# A nanobody against a DUF2218 protein from Maritalea

The surface this nanobody covers is made mostly of β-strands, with aromatic, polar and charged side chains close together and a loop running toward the end of the chain. It belongs to a DUF2218 domain-containing protein from Maritalea, and the sequence may represent just one domain. Every structure and binding effect here comes from a prediction model, with nothing measured in a laboratory.

The target: MKRSTAIFKTEKGERYLGQLVKHFAHKIDAAYEGDKGYIKFEFGTVNLNADHQGLNMLIDALDQEALDRTKKVTENHLVRFAFREELESLDWEDFSFNA

The starting nanobody: QVQLQESGGGLVQAGGSLRLSCVASGRNISGDVMVWFRQAPGKERKFVAAIELTRTNYAESVKGRFTISRDNAKNTVHLQMNSLKPEDTAVYYCHSFKPGLVWSYWGKGTQVTVSS

The predicted pose of the binder on its target:
């Protein structure tokens, strides 16, 4: 399993969480409840948590290709939604386990 | 209602040790991936250590100095921090998720300050 995390520092974390989830929920398993949400792509899952610092994201994917794909889809949509805050990219930090 | 509560932070001199605890309530964390993150002043939140079942992983900067462990009877995860350096100064956050489930949970953090 490949995993990565990022935070978008913003006062509007819960709002962006809702936007991201609503965008995908039409076609795939995605839902949110207050300050928590998820998007379950076929290739990877994004766990979303909003707090006072912003929007926390954690990706759980089967392999590196799936991880990179999930990062790209999530990041591209968030960048588009957050154009007024001039977000250009996220600082993803990968982590994995030794067997 | 799920809650994670970190404790054990404080002020310590360089070379010293601290042991952090993260106690969970509202769910059994024995099957979860438990993760410690830290956020230094003015920096992004960074991975420190993770445990899934008995498997562990560490950020390179803490390998050999920090040990993550799990006490399932107390629904608790620990981070033993030895040979502390000023660079380890940060707020330390506990995070919990279970592969195959979609919700994850964050603690509120505990401050660790390492003075020279």
């Amino acid at each position: 399993m490949k995993r990565s995390t990022a935070i978008f520092k913003t006062e509007k974390g819960e709002r962006y969480l809702g936007q991201l989830v609503k965008h995908f929920a039409h076609k795939i398993d995605a839902a949110y409840e207050g300050d928590k949400g998820y998007i379950k792509f076929e290739f990877g899952t994004v766990n979303l948590n909003a707090d006072h610092q912003g929007l926390n994201m954690l990706i759980d994917a089967l392999d590196q290709e799936a991880l990179d794909r999930t990062k790209k889809v999530t990041e591209n949509h968030l960048v588009r939604f957050a154009f007024r805050e001039e977000l250009e990219s996220l600082d993803w930090e990968d982590f994995s386990f030794n067997a | 209602q799920v809650q994670l509560q970190e404790s054990g932070g404080g002020l310590v001199q360089a070379g010293g040790s601290l042991r952090l605890s993260c106690v969970a309530s509202g769910r059994n964390i024995s099957g979860d991936v438990m993760v410690w993150f830290r956020q230094a002043p003015g920096k992004e939140r960074k991975f420190v250590a993770a445990i899934e079942l008995t498997r562990t992983n560490y950020a390179e900067s803490v390998k050999g100095r920090f040990t993550i462990s799990r006490d399932n009877a107390k629904n608790t995860v620990h981070l033993q921090m030895n040979s502390l350096k000023p660079e380890d100064t940060a707020v330390y956050y506990c995070h919990s998720f279970k592969p195959g489930l979609v919700w994850s949970y964050w603690g509120k953090g505990t401050q660790v300050t390492v003075s020279s």

Numbering runs sequentially along each chain, without an antibody scheme. Both chains have an F97, so watch whose is meant. Substitutions are always in the binder, and each variant is built on and compared with the current lead, initially the starting nanobody.

## V102L, S104D and Y105W

What do V102L, S104D and Y105W, all in CDR3, do to the strength of the complex? They are predicted to weaken it greatly.

In the current lead, V102 rests on target Y38, S104 hydrogen-bonds to target N49, and Y105 grazes target K36. The variant cannot be placed reliably on the target, so we have no new contacts to inspect and cannot single out a cause.

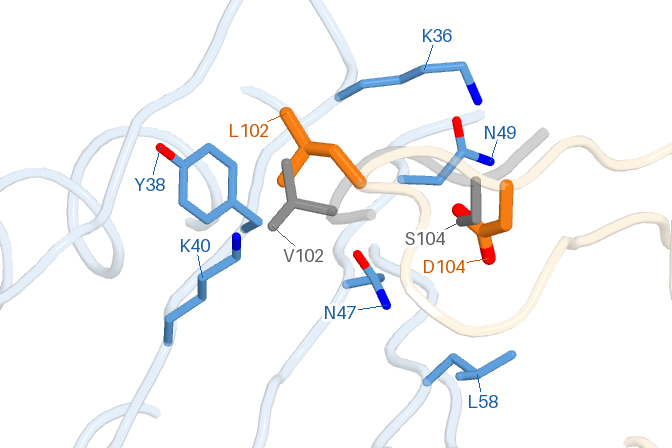
V102L and S104D near target K36, Y38, N47 and N49, with old side chains gray, new ones orange and target residues blue. The close-ups each come from a single predicted structure, whose polar contacts are dashed; the text counts only contacts that most of the models share.

## I51D, P99Q and W103L

Is I51D in CDR2, with P99Q and W103L in CDR3, an upgrade? No, the prediction is a large downgrade.

I51 and P99 only brush the target, whereas W103 lies against target K36, G37 and Y38. Shrinking that broad ring could be costly, as could charging the hydrophobic position 51, but no dependable pose emerges and the effects cannot be separated.

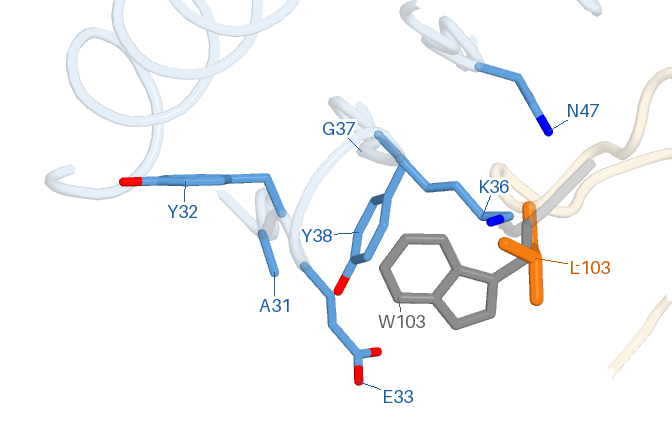
W103L near target K36, G37 and Y38, with the two designs superimposed.

## E52F

How does E52F, in CDR2, affect complex formation? It is predicted to be strongly disfavoured.

E52 forms a salt bridge with target R3 and leans on target F97. Phenylalanine might suit an aromatic neighbour, but it cannot supply the negative charge. This substitution alone leaves the binding pose uncertain, suggesting that the charge pair helps anchor the nanobody.

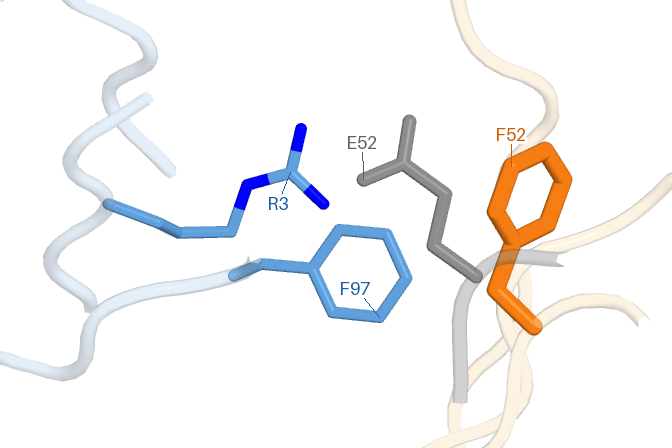
E52F beside target R3 and F97.

## T56N, N57A and L101K

With T56N and N57A in CDR2 and L101K in CDR3, does the variant hold onto the target as well as before? Yes, and better, according to the model. It becomes the current lead.

Position 56 skims target F97 and N98 before and after. A57 keeps contact with target F97 but gives up asparagine's hydrogen bond to the backbone of target S96. K101 lightly reaches target T45 and N47, where leucine had no steady partner, while binder V102 loses its backbone hydrogen bond to N47. These contacts do not explain the gain, and the three substitutions share the credit.

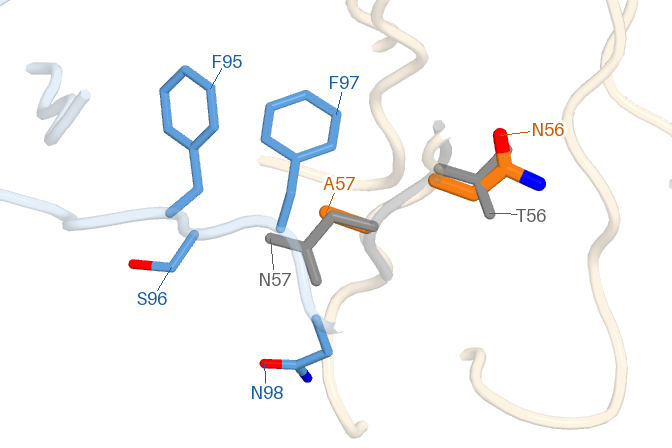
N57A and T56N beside target F95, S96, F97 and N98.

## R55L

Suppose someone swaps in R55L, in CDR2. Would that be an upgrade for binding? No, it is predicted to be a wash, and the current lead stays.

Leucine lies against target F97 just as arginine does. Both offer a stretch of hydrocarbon to the ring, so the positive charge appears dispensable.

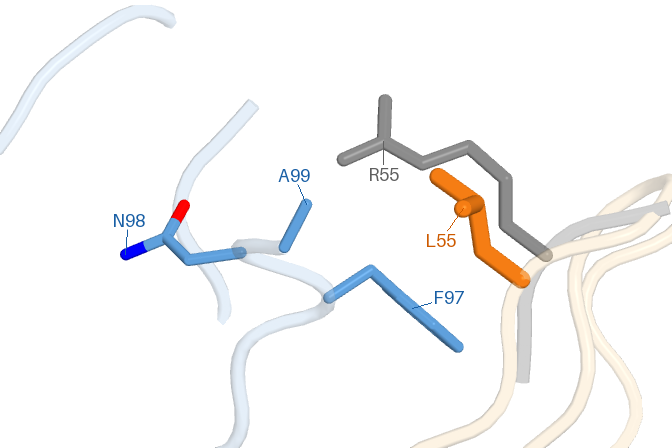
R55L beside target F97, N98 and A99.

## I51Y

Is I51Y, in CDR2, likely to strengthen binding? No, it probably weakens it, by this prediction.

Isoleucine grazes target F97, and tyrosine makes no steady contact. So small a loss hardly explains the result. This position usually faces into a nanobody's core, where a bulky ring might disturb the support for CDR2.

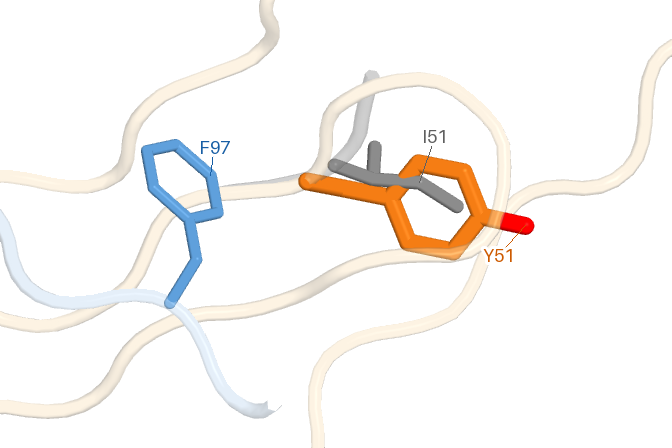
I51Y near target F97.

## S104T

What does S104T, in CDR3, do to the strength of the complex? The model says it weakens it.

Threonine still touches target N47 but loses serine's hydrogen bond to target N49, and binder F97 loses contact with target D60. The hydroxyl is still there, so perhaps the added branch sits awkwardly against the strand and shifts the loop.

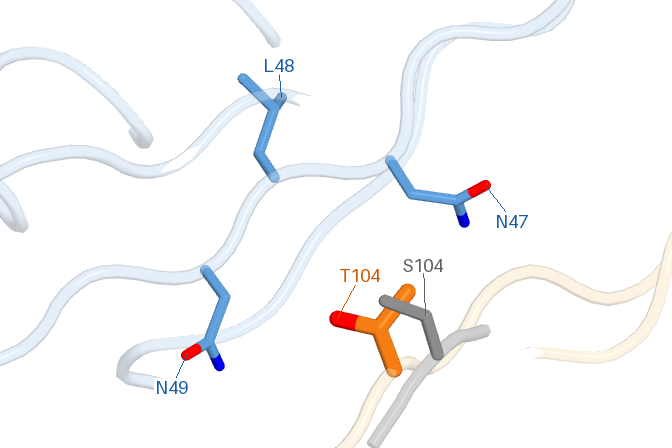
S104T beside target N47, L48 and N49.

## R55K, P99V and G100D

Is R55K in CDR2, with P99V and G100D in CDR3, an upgrade? No, more of a predicted sidegrade, and none is kept.

K55 preserves the contact with target F97, and V99 remains peripheral, near target M1, R3 and D60. D100 loses glycine's faint contacts with target K40 and D60. Binder V102 gains contact with K40 and recovers its backbone bond to target N47, so small gains and losses may cancel.

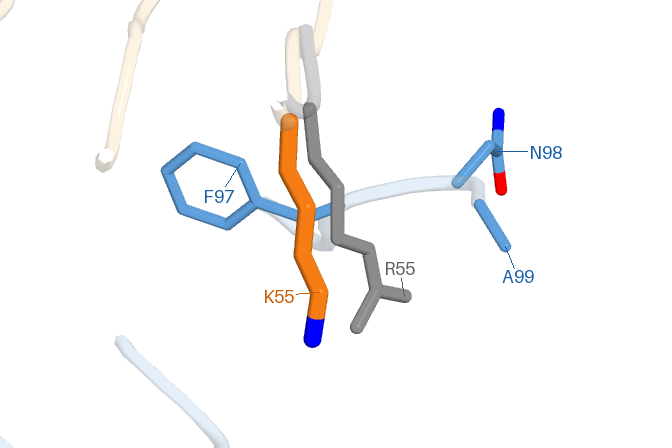
R55K beside target F97, N98 and A99.

## G100N

How does G100N, in CDR3, affect complex formation? It is predicted to leave it essentially unaffected, so glycine stays.

Asparagine, like glycine, only skims target K40 and D60. There seems to be room for a side chain here, but the amide finds no steady hydrogen-bond partner on the target.

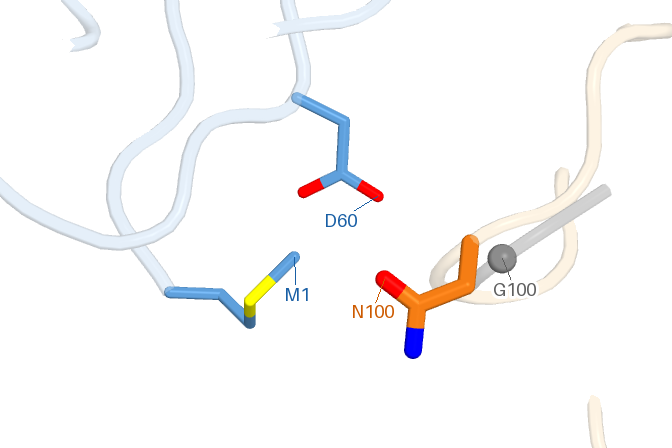
G100N near target M1 and D60.

## A57Y

Does the A57Y variant, altered in CDR2, hold onto the target as well as before? No, it is expected to hold on less well.

Tyrosine keeps alanine's contact with target F97 and adds a hydrogen bond to its backbone, and the framework gains contacts too. However, binder A50, R55 and F97 lose touch with target F95, F97 and D60, respectively. The large ring may displace its neighbours, costing more than the new bond returns.

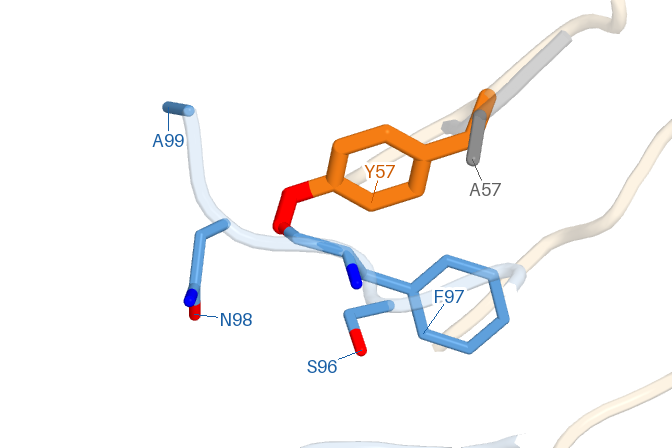
A57Y beside target S96, F97, N98 and A99.

## I51Y, K101Y and S104L

Suppose someone combines I51Y in CDR2 with K101Y and S104L in CDR3. Would that be an upgrade? No, a predicted downgrade.

Y51 again has no steady partner, and Y101 merely brushes target Y38 and N47. L104 spreads over target N47, L48 and N49 but has no hydroxyl to bond with, while binder F97, W103 and W106 each lose contact with part of the target. Since I51Y is unfavourable alone, the other two substitutions are hard to judge.

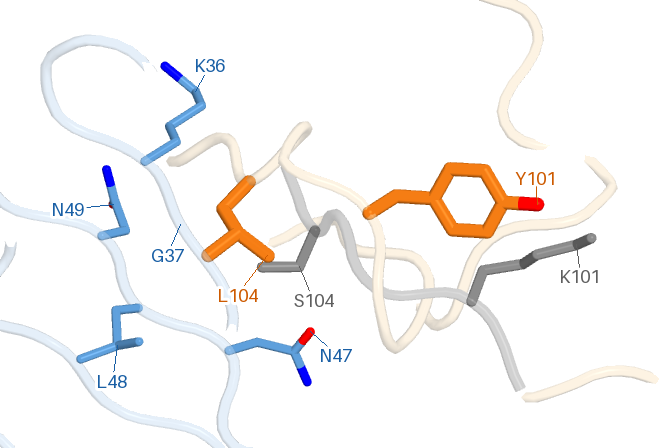
S104L and K101Y near target K36, G37, N47, L48 and N49.

## R55S

Is R55S, in CDR2, likely to strengthen binding? No, it is probably neutral in the model, and arginine stays.

Even little serine maintains the contact with target F97. Together with leucine and lysine, it suggests that position 55 needs neither length nor charge.

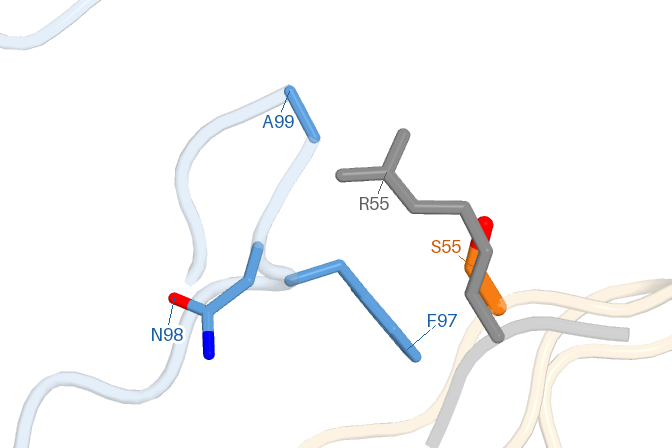
R55S beside target F97, N98 and A99.

## V102L

What does V102L alone, in CDR3, do to the strength of the complex? It is predicted to strengthen it greatly, and this variant becomes the current lead.

Valine rests on target Y38, while the longer leucine reaches target Y32 and G37 as well. It plausibly fills this aromatic patch better, since glycine leaves room for a side chain to settle against the strand. Contacts shift elsewhere too: binder F97, for example, trades target R3 for N47. The earlier variant containing V102L therefore probably suffered from its companions, S104D and Y105W.

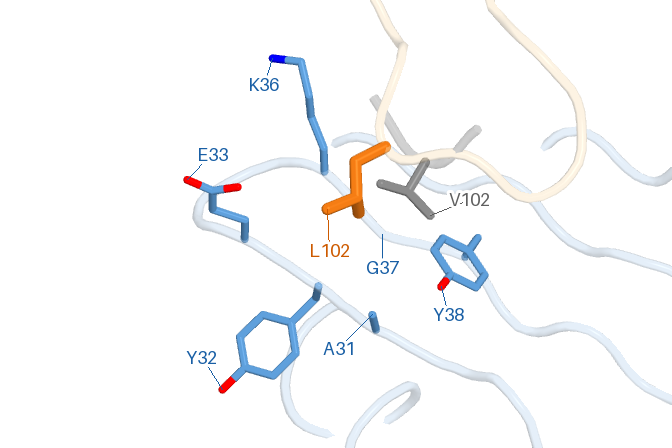
V102L among target Y32, G37 and Y38, with the two designs superimposed.

## N56T

Is N56T, which restores the original CDR2 residue, an upgrade? No, the model calls it a sidegrade, and asparagine stays.

Position 56 now makes a backbone-to-backbone hydrogen bond with target N98, which either residue can supply. Binder R45 loses contact with target Q53 at no evident cost. This hints that the earlier gain owes more to N57A or L101K than to T56N.

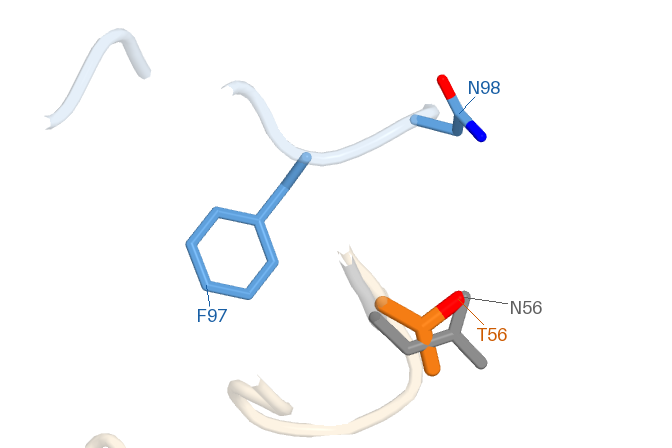
N56T beside target F97 and N98.

## S104N

How does S104N, in CDR3, affect complex formation? The prediction shows no notable change, so serine stays.

Asparagine still touches target K36 and N49 but loses serine's hydrogen bonds to both. Those bonds thus appear dispensable in the current lead. Threonine's trouble may have more to do with shape, although it is tested on an earlier design.

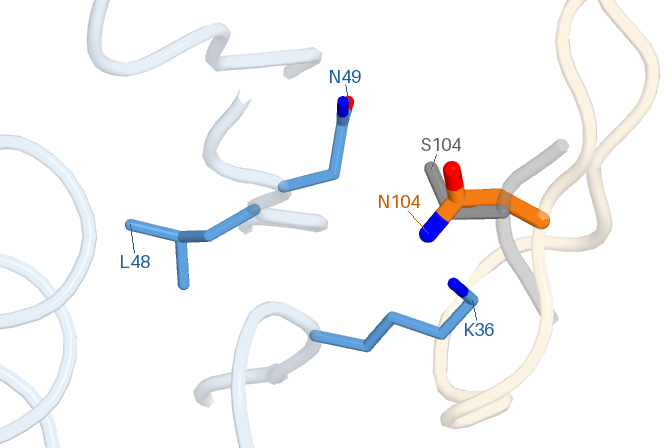
S104N beside target K36, L48 and N49.

## P99S

Does the P99S variant, altered in CDR3, hold onto the target as well as before? Yes, just as well in the model, but no better, so proline stays.

Serine replaces proline's contact against target D60 with a hydrogen bond. Meanwhile, binder K98 and K101 lose their backbone bonds to target N47. A looser loop may offset what the hydroxyl gains.

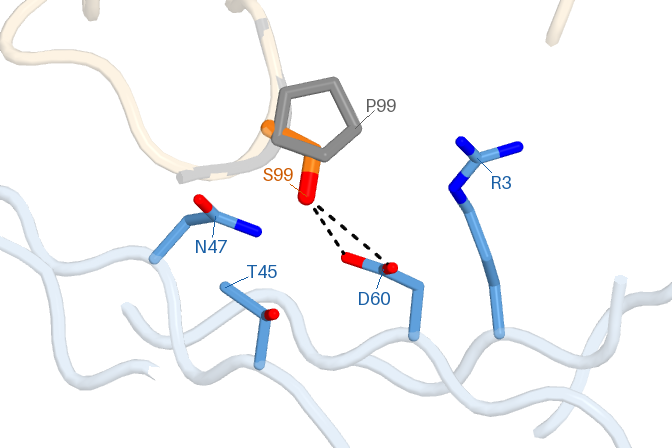
P99S near target R3, T45, N47 and D60.

## I51M, E52R and S104D

Suppose someone swaps in I51M and E52R in CDR2, plus S104D in CDR3. Would that be an upgrade? No, a large predicted downgrade.

The model finds no trustworthy way to seat this variant. E52R would replace the salt bridge to target R3 with two facing positive charges, making it a natural suspect after E52F. Yet I51 (near target F97) and S104 (bonded to target K36 and N49) change too, and S104D appears in another strongly disfavoured variant.

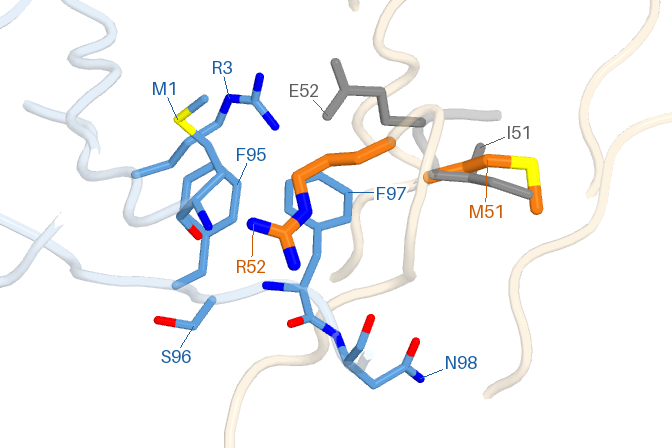
E52R and I51M near target R3, F95 and F97, with the two designs superimposed.

## F97Y

Is F97Y, in the binder's CDR3, likely to strengthen binding? Yes, the model predicts that it does, and this variant becomes the current lead.

The ring keeps its contacts with target N47 and L58, and the new hydroxyl hydrogen-bonds to target D60. Binder F47 also regains contact with target E93. Tyrosine seems to suit a site where a hydrophobic residue neighbours an acid, adding a bond without sacrificing the existing fit.

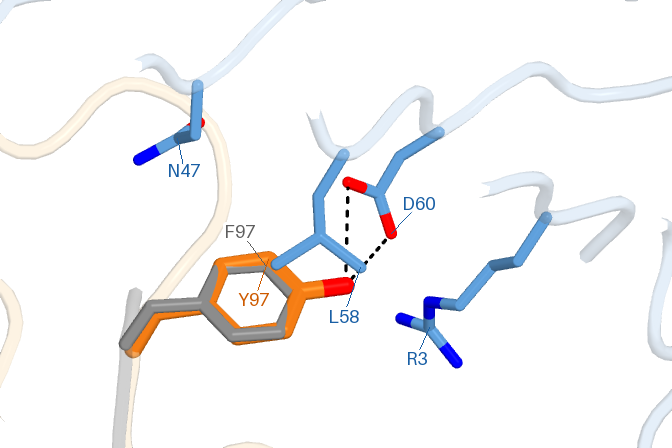
Binder F97Y among target R3, N47, L58 and D60.

## P99T

What does P99T, in CDR3, do to the strength of the complex? Nothing notable is predicted, and proline stays.

Threonine keeps the contact with target D60, adds a hydrogen bond to it and reaches target T45. Binder Y97 also gains a bond to target R3. The extra contacts bring no clear benefit, perhaps because exposed polar groups already bond well with water.

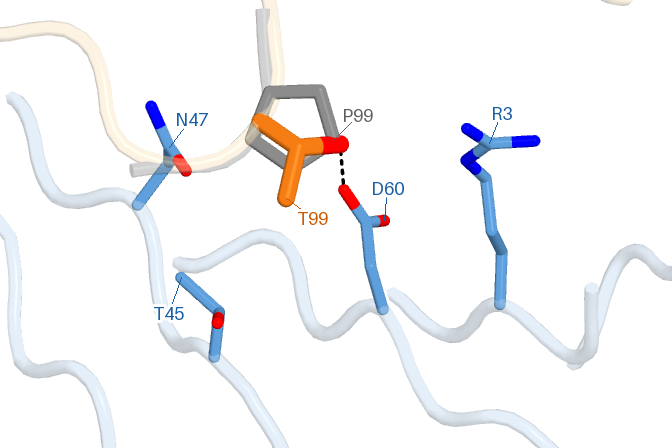
P99T near target R3, T45, N47 and D60.

## What this target wants from a binder

The best design carries T56N, N57A, F97Y, L101K and V102L. Its modelled interface is confident, and it is predicted to bind far better than the starting nanobody.

Its sequence: QVQLQESGGGLVQAGGSLRLSCVASGRNISGDVMVWFRQAPGKERKFVAAIELTRNAYAESVKGRFTISRDNAKNTVHLQMNSLKPEDTAVYYCHSYKPGKLWSYWGKGTQVTVSS

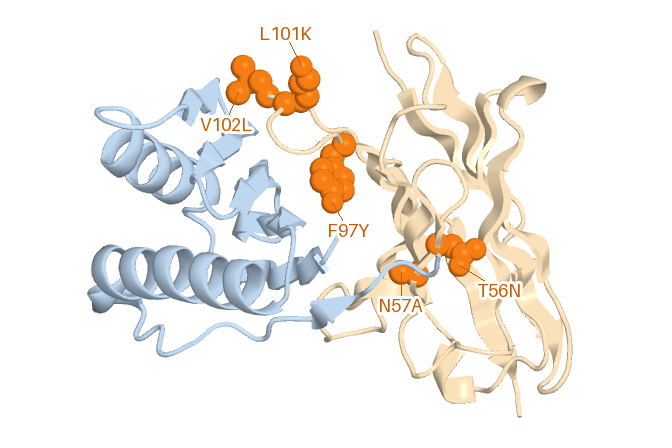
The final complex, with the target pale blue, the binder pale orange and side chains that differ from the start as orange spheres.

In CDR3, the predictions favour leucine at 102 for the patch around target Y32, G37 and Y38, and tyrosine at 97 to cover target L58 while bonding to D60. In CDR2, they favour glutamate at 52 opposite target R3, and a small residue at 57 against target F95 and F97. The framework, never varied here, also contributes: binder R45 pairs with target D51, Q39 bonds to target Q53, and F47 lies against target E93 and F95.

Binder positions 55, 56, 99 and 100 tolerate the alternatives tried singly, and 104 accepts serine or asparagine. The predictions argue against removing the acid at 52, putting tyrosine at 51 or 57, or putting threonine at 104. Aspartate or leucine at 104 and leucine at 103 are suspect only from combinations. New contacts appear most useful when they extend a good fit and leave the neighbouring anchors in place.